The target is a chemotaxis phosphatase CheX-like domain-containing protein from Angustibacter, and the sequence shown may be one domain of it.

Target sequence: MGLPTNQSIKDLFEGLLGREVTLSYGRRPDMEARPGPCTAVYVDDRNQLTSVVVMDFGLTASAGAALGLVPPGGAEAAIEDRELPESLQENANELLNVLAGTINEHSDVHQRLYRVHVPGETLPADVVPWTITLTGRVDVTVSPKGYPSGDISIVSVLPV

The starting design is a helical minibinder of 83 residues: PSEAYREAAEQLREFSKVLRFFDVSPEDQAFLRRVVEKAEGLELTDADLDRLGRILAQLGRANRVVYEILRAAYEELKRLGGQ

Computed backbone of the complex, before any changes:
């Protein structure tokens, strides 16, 4: 079970958002933030957890806005208001769905998006441990040109 | 402190950020936050480690994955904290 490379993550964001994207060394999204991050759960064909992706609130807003061709001010407003319009969340969900392909390029187990937990949602107890691992993860800051930057983590743990 | 010890303390700190998602009493949550500070400051006591071990055992009965992640960190803190 491998992890996406920085280049594959950059290619995904640039291809999907239709604009230049810069990646840099990221930090783990703050699970205590208010509003909290968006958390996506990926499963195998037996519905077993295989990957978790965490996007901080800012990147969720920025990627959602950029994907939907909403001007940067729409992302900035959501961040300032600390409230994500449903349409931006839906666009972010589409990005997370497409991200499964990037994850699968480096995996010998087929994974599909199972569930997106929106910012502020209580996470299931079986999902939470994936958000706190120190290994088996890629942590990057994503900076879409013209939009606010934010952090994304892709977490995979190989089956025993 | 060793790299292994620092990683163990970091693992405990990350867990302290998600306590609200587990069935952990407010008293135990406060204790866990204090233990993180003490681990980072090299101030863990045997009593701290005993109580931490009991909390982790309780969590493991309800959530095996969190237990496996935290048990490795706990054993490292216990081994290196006693030296």
């Amino acid at each position: 079970m491998g992890l996406p490379t920085n280049q594959s993550i950059k290619d995904l964001f640039e291809g999907l958002l239709g604009r230049e994207v810069t990646l840099s060394y990221g930090r783990r999204p703050d699970m205590e933030a208010r509003p909290g991050p968006c958390t996506a759960v990926y499963v195998d064909d037996r519905n077993q957890l295989t990957s978790v992706v965490v996007m901080d609130f800012g990147l969720t807003a920025s990627a959602g806005a950029a994907l939907g061709l909403v001007p940067p001010g729409g992302a900035e407003a959501a961040i300032e208001d600390r409230e994500l319009p449903e349409s931006l969340q839906e666009n972010a969900n589409e990005l997370l769905n497409v991200l499964a392909g990037t994850i699968n390029e480096h995996s010998d187990v087929h994974q599909r998006l199972y569930r997106v937990h929106v910012p502020g949602e209580t996470l299931p107890a079986d999902v939470v441990p994936w958000t706190i691992t120190l290994t088996g993860r890629v942590d990057v800051t994503v900076s879409p040109k013209g939009y606010p930057s934010g952090d994304i983590s892709i977490v995979s743990v190989l089956p025993v | 402190p060793s790299e292994a010890y620092r990683e163990a303390a970091e693992q405990l700190r990350e867990f302290s950020k998600v306590l609200r998602f587990f069935d952990v009493s407010p008293e135990d949550q406060a204790f866990l936050r204090r233990v993180v500070e003490k681990a980072e400051g090299l101030e863990l006591t045997d009593a701290d480690l005993d109580r931490l071990g009991r909390i982790l055992a309780q969590l493991g009965r309800a959530n095996r994955v969190v237990y496996e992640i935290l048990r490795a960190a706990y054993e490292e803190l216990k081994r290196l904290g006693g030296q």

The site centres on the target's helical residues Val128, Pro129, Trp130 and Ile132. Loops flank them with Thr122, Leu123, Ala125 and Asp126 on one side and Thr133, Leu134 and Thr135 on the other, and the charged Arg28 and Glu32 lie nearby. All structures and binding outcomes here are computed, and none has been tested by experiment.

## Variant 1

In p.Phe21Tyr/p.Ile69Val, the mutated binder residues are Phe21 in helix 1, which rests on the target's Thr122, Leu123 and Val128, and Ile69 in helix 4, which rests on target Pro129. The predicted takeaway is that binding deteriorates. Tyr21 loses Thr122, Val69 only grazes Pro129 and nearby residues, and the salt bridge from binder Arg33 to target Glu32 disappears. Looser packing may be responsible, and the starting design stays.

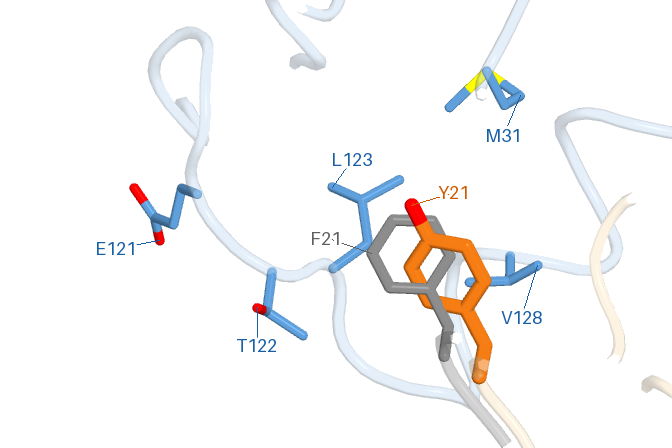
Close-up of p.Phe21Tyr near target Thr122, Leu123 and Val128, with the old side chain gray, the new one orange and target residues blue. Each close-up shows one of several predicted models, with close polar atoms joined by dashes; only those that persist from model to model count as bonds in the text.

## Variant 2

The mutation p.Val18Trp replaces a helix 1 valine nestled against target Met31, Val128 and Ile132. As far as predicted binding goes, it is highly detrimental. The binder can no longer be placed reliably, probably because the large indole does not fit a space that suits valine.

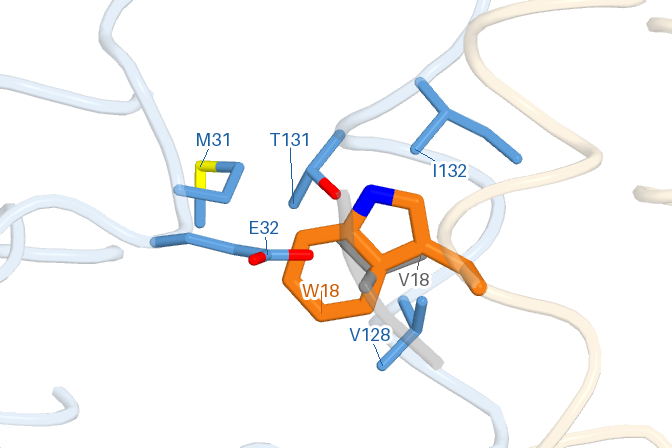
Close-up of p.Val18Trp with target Met31, Val128 and Ile132.

## Variant 3

Here p.Phe21Tyr stands alone, adding a hydroxyl to the ring that lies against target Thr122, Leu123 and Val128. The variant's modelled grip loosens. Tyr21 keeps only Val128, and binder Phe15, Lys17 and Val18 also lose contacts, despite gains elsewhere that include a salt bridge from binder Arg20 to target Glu32. In this background, the hydroxyl may shift how helix 1 sits.

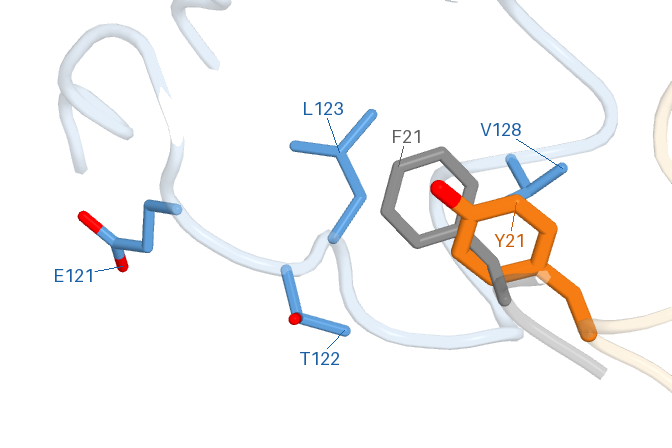
Close-up of p.Phe21Tyr with target Thr122, Leu123 and Val128.

## Variant 4

Next, p.Glu10Gly/p.Glu14Pro changes helix 1 at Glu10, which forms a salt bridge with target Arg28 and touches Leu134, and at Glu14, which lies against Arg28 and Ile132. The predicted call is that it sharply reduces binding. No dependable arrangement of the complex emerges. The pair removes negative charge beside Arg28, and both glycine and proline tend to destabilize the middle of a helix, so either effect could contribute.

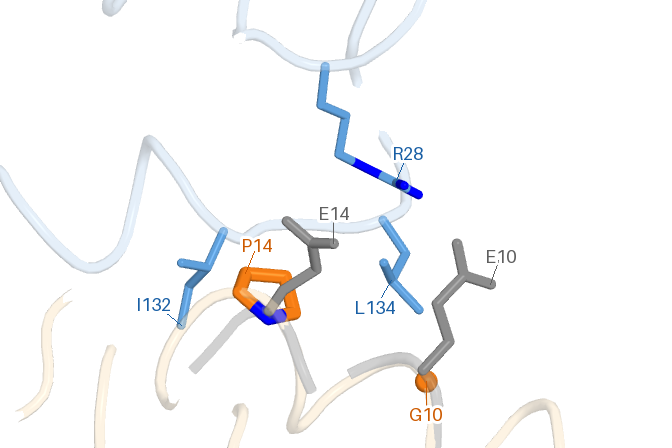
Close-up of p.Glu10Gly/p.Glu14Pro, laid onto the earlier design's pose, with target Arg28, Ile132 and Leu134.

## Variant 5

In p.Phe21Met/p.Arg33Glu/p.Val66Trp, the binder gives up the ring against target Thr122, Leu123 and Val128, the helix 2 arginine paired with Glu32, and a helix 4 valine that brushes Pro129. The predicted interaction suffers badly, and the binder's position becomes uncertain. Lost aromatic packing, repulsion from Glu32 and crowding near Pro129 are all plausible causes that this variant cannot separate.

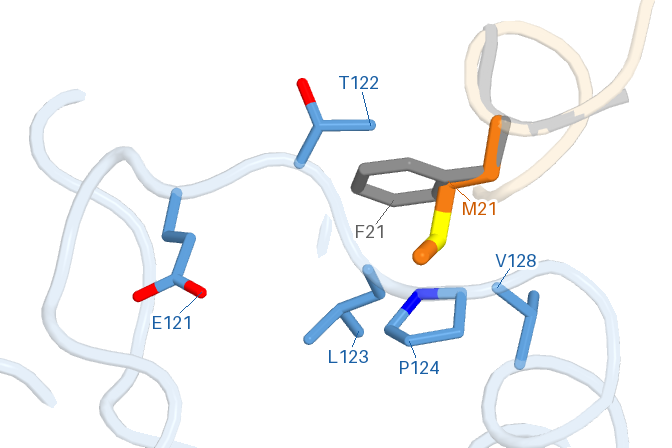
Close-up of p.Phe21Met, laid onto the earlier design's pose, with target Thr122, Leu123 and Val128.

## Variant 6

The mutations p.Gln11Asn/p.Phe15Leu/p.Phe21Leu all fall in helix 1. Gln11 hydrogen-bonds to the backbone of target Ile132 and touches Leu134, Phe15 leans on Ile132, and Phe21 covers Thr122, Leu123 and Val128. The takeaway is that predicted binding deteriorates greatly, with no trustworthy docking. Each replacement is smaller, so the helix may no longer reach its partners, though no single mutation can be blamed.

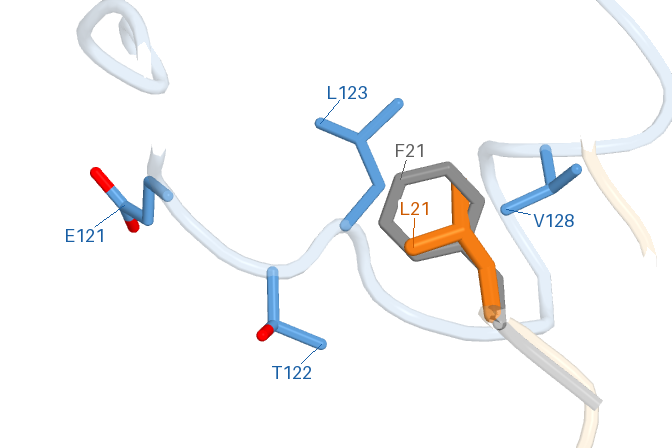
Close-up of p.Phe21Leu, laid onto the earlier design's pose, with target Thr122, Leu123 and Val128.

## Variant 7

With p.Phe15Tyr/p.Lys17Asn, helix 1 changes where Phe15 meets target Ile132 and Lys17 meets Glu32. For modelled binding, the pair is strongly detrimental. The complex has no well-defined geometry to inspect. A hydroxyl beside a nonpolar surface could be costly, as could removing a positive charge near Glu32.

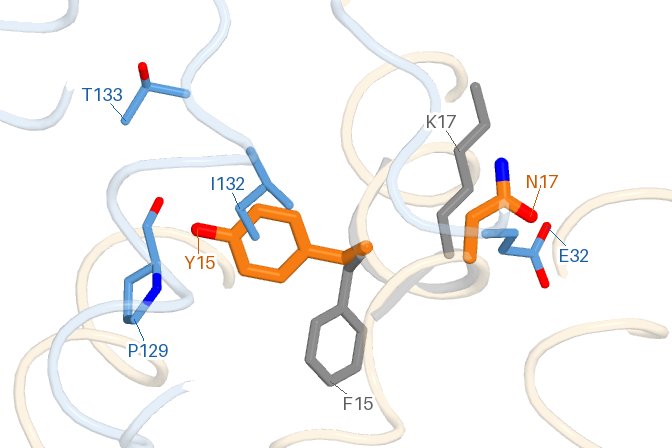
Close-up of p.Phe15Tyr/p.Lys17Asn, laid onto the earlier design's pose, with target Glu32 and Ile132.

## Variant 8

On its own, p.Ile69Val trims a carbon from the helix 4 side chain resting on target Pro129. The predicted grip loosens. Val69 still meets Pro129 and now touches Leu158, but binder Arg33 loses its salt bridge to Glu32. The local contacts do not clearly explain the decline.

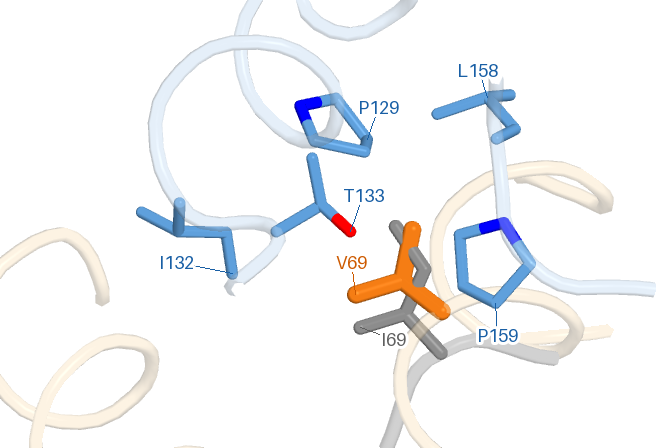
Close-up of p.Ile69Val with target Pro129, Thr133 and Leu158.

## Variant 9

The combination p.Phe21Tyr/p.Val65Ala/p.Ile69Val alters the ring on target Thr122, Leu123 and Val128, along with the helix 4 residues Val65 and Ile69, both against Pro129. The predicted call is that it enhances binding, making this the best design so far.

Tyr21 retains the contacts of phenylalanine, Ala65 stays on Pro129, and Val69 meets Pro129 and Thr133. Binder Gln11 gains a hydrogen bond to the Leu134 backbone and binder Phe22 reaches Pro129, although the Arg33 salt bridge and some helix 1 packing are lost. Only p.Val65Ala distinguishes this from variant 1, so it makes the difference in this background. The smaller side chain may let the binder settle closer around Pro129. All three mutations carry forward.

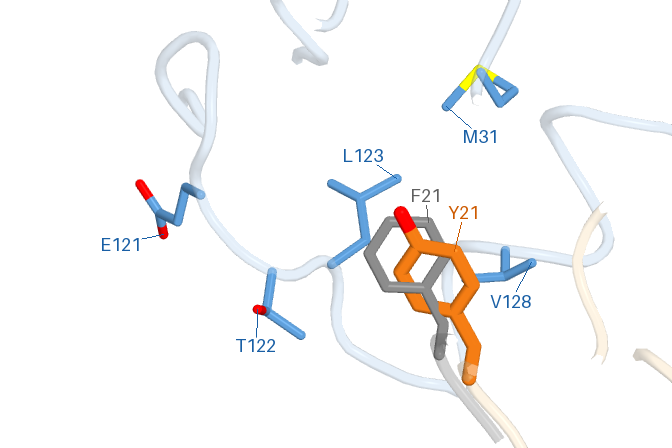
Close-up of p.Phe21Tyr with target Thr122, Leu123 and Val128.

## Variant 10

In p.Gln11Ile/p.Arg20Asn/p.Asn63Met, each original residue hydrogen-bonds to target backbone: Gln11 at Ile132 and Leu134, Arg20 in helix 1 at Met31, and the loop residue Asn63 at Ala125. The computed interaction suffers severely, and the binder finds no convincing placement. Isoleucine and methionine cannot donate side-chain hydrogen bonds, and asparagine is much shorter than arginine, so several anchors probably go at once.

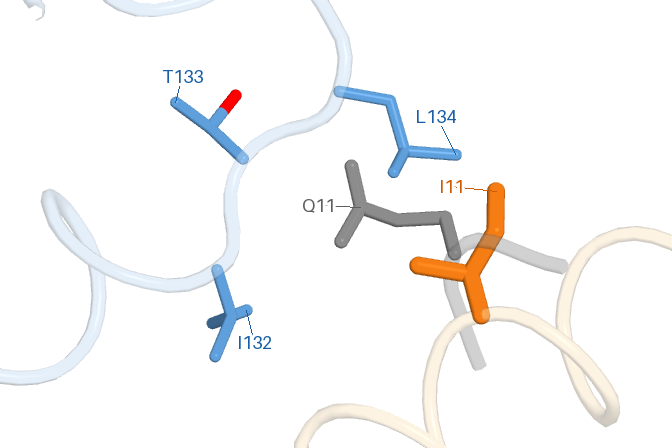
Close-up of p.Gln11Ile, laid onto the earlier design's pose, with target Ile132, Thr133 and Leu134.

## Variant 11

The pair p.Glu37Pro/p.Ala72Pro puts prolines into helices 2 and 4, replacing residues with no persistent target contact. The takeaway is that predicted binding improves. Pro72 meets Pro159 and Val160 at the end of the target chain, while Pro37 stays out of the interface. Binder Phe15 regains Ile132 and Glu68 touches Leu158, though Glu14 leaves Arg28. Added packing or a reshaped helix could explain the gain, but neither proline is tested alone. Both enter the best design so far.

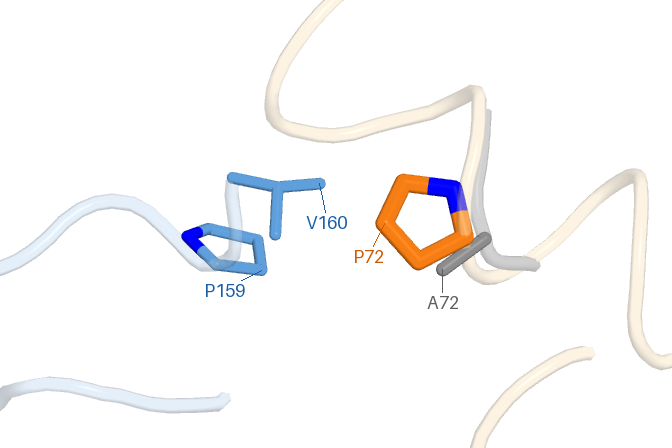
Close-up of p.Ala72Pro with target Pro159 and Val160.

## Variant 12

With p.Gln11Met/p.Asn63Pro, the binder replaces the amides that hydrogen-bond to the target backbone at Ile132 and Leu134 (Gln11) and at Ala125 (Asn63). As far as expected binding goes, this is very detrimental. The modelled docking is unreliable. Neither replacement can supply those bonds, and proline may also distort the loop.

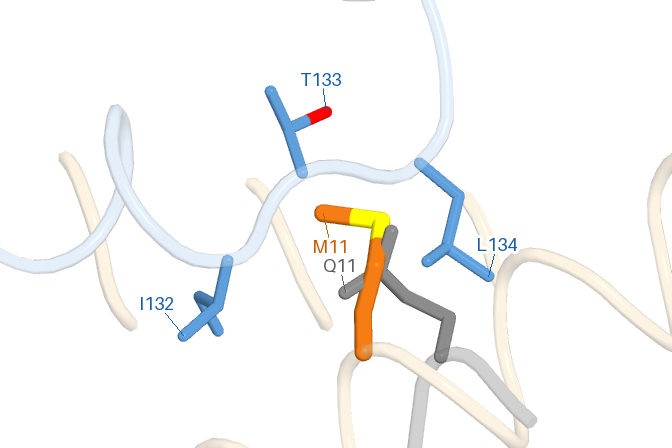
Close-up of p.Gln11Met, laid onto the earlier design's pose, with target Ile132, Thr133 and Leu134.

## Variant 13

The single mutation p.Gln11Ile swaps the amide bonded to the backbone of target Ile132 and Leu134 for a branched hydrocarbon. The modelled grip loosens greatly. Ile11 still touches Leu134, but the hydrogen bonds vanish. Binder Glu7 and Glu14 gain packing, while Arg20 loses a salt bridge to Glu32 and Glu68 and Pro72 lose contacts. Nonpolar contact apparently cannot replace the glutamine's bonds, which also fits variants 6, 10 and 12.

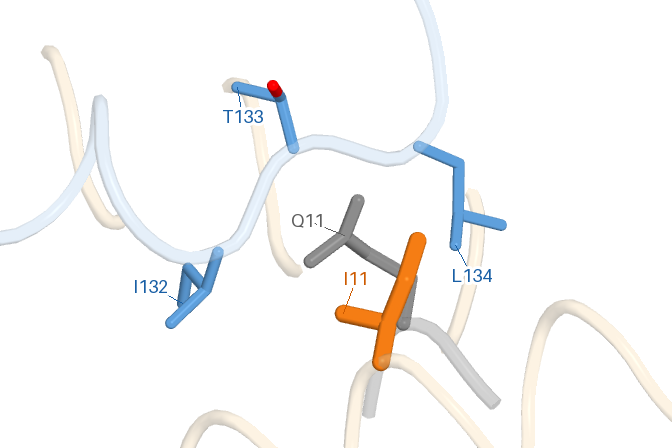
Close-up of p.Gln11Ile with target Ile132, Thr133 and Leu134.

## Variant 14

The mutation p.Phe22Lys changes a binder loop residue whose ring lies across target Ala125, Val128 and Pro129. The predicted call is that it reduces binding by a wide margin. No credible bound position remains, probably because a flexible, charged side chain is a poor match for this nonpolar patch.

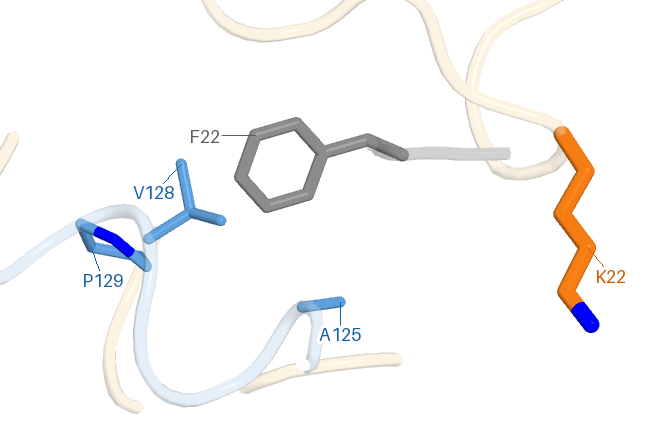
Close-up of p.Phe22Lys with target Ala125, Val128 and Pro129.

## Variant 15

In p.Leu70Met, the helix 4 residue being replaced has no lasting contact with the target. The predicted interaction benefits, and the mutation is kept. Met70 also stays off the target, but binder Ala65 now reaches Asp126 and Trp130, and Glu14 touches Ile132. Phe15 loses Ile132, Glu68 loses Leu158 and Pro72 loses Pro159. The effect seems indirect, perhaps an adjustment of helix 4 within the binder.

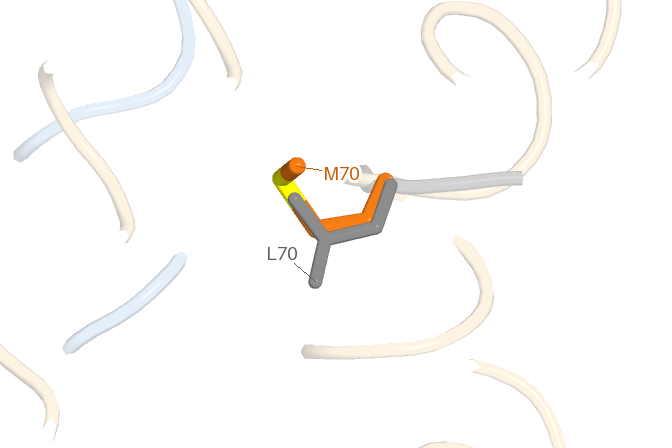
Close-up of p.Leu70Met, with no target residue near enough to be drawn.

## What the target wants

The best design overall is variant 15, carrying p.Phe21Tyr/p.Glu37Pro/p.Val65Ala/p.Ile69Val/p.Leu70Met/p.Ala72Pro. Its predicted binding is far better than that of the start, and its interface is modelled with confidence.

Final sequence: PSEAYREAAEQLREFSKVLRYFDVSPEDQAFLRRVVPKAEGLELTDADLDRLGRILAQLGRANRAVYEVMRPAYEELKRLGGQ

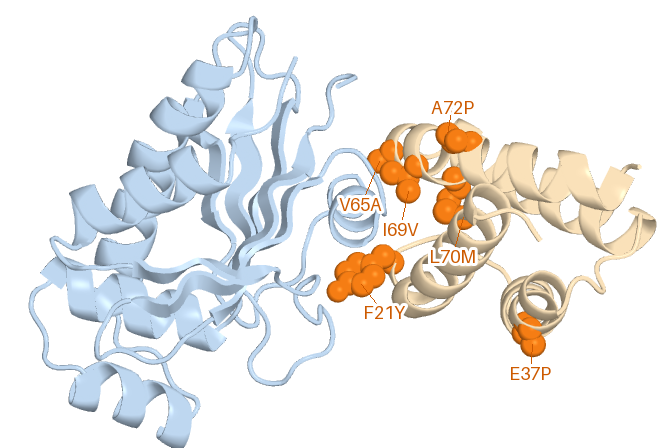
The whole final complex, with the target pale blue, the binder pale orange and side chains that differ from the start as orange spheres.

The predictions favor glutamine at binder position 11, hydrogen-bonding to the backbone of target Ile132 and Leu134. They favor a compact nonpolar residue at 18, against Val128 and Ile132, and phenylalanine at 22, over Ala125, Val128 and Pro129. An aromatic ring at 21 covers Leu123 and Val128, although tyrosine there and valine at 69 are favored only in designs that also have alanine at 65. The small Ala65 and Val69 fit against Pro129 and Trp130. Met70 seems to help indirectly, and the prolines at 37 and 72 are supported only as a pair.

Around this core, binder Glu10 and Glu14 pair with target Arg28, Arg20 pairs with Glu32, and Asn63 bonds to the Ala125 backbone. These look worth keeping, though none is tested alone, whereas the Arg33 salt bridge appears dispensable. The predictions argue against a nonpolar residue at 11, a bulky one at 18, lysine at 22, and glycine at 10 combined with proline at 14.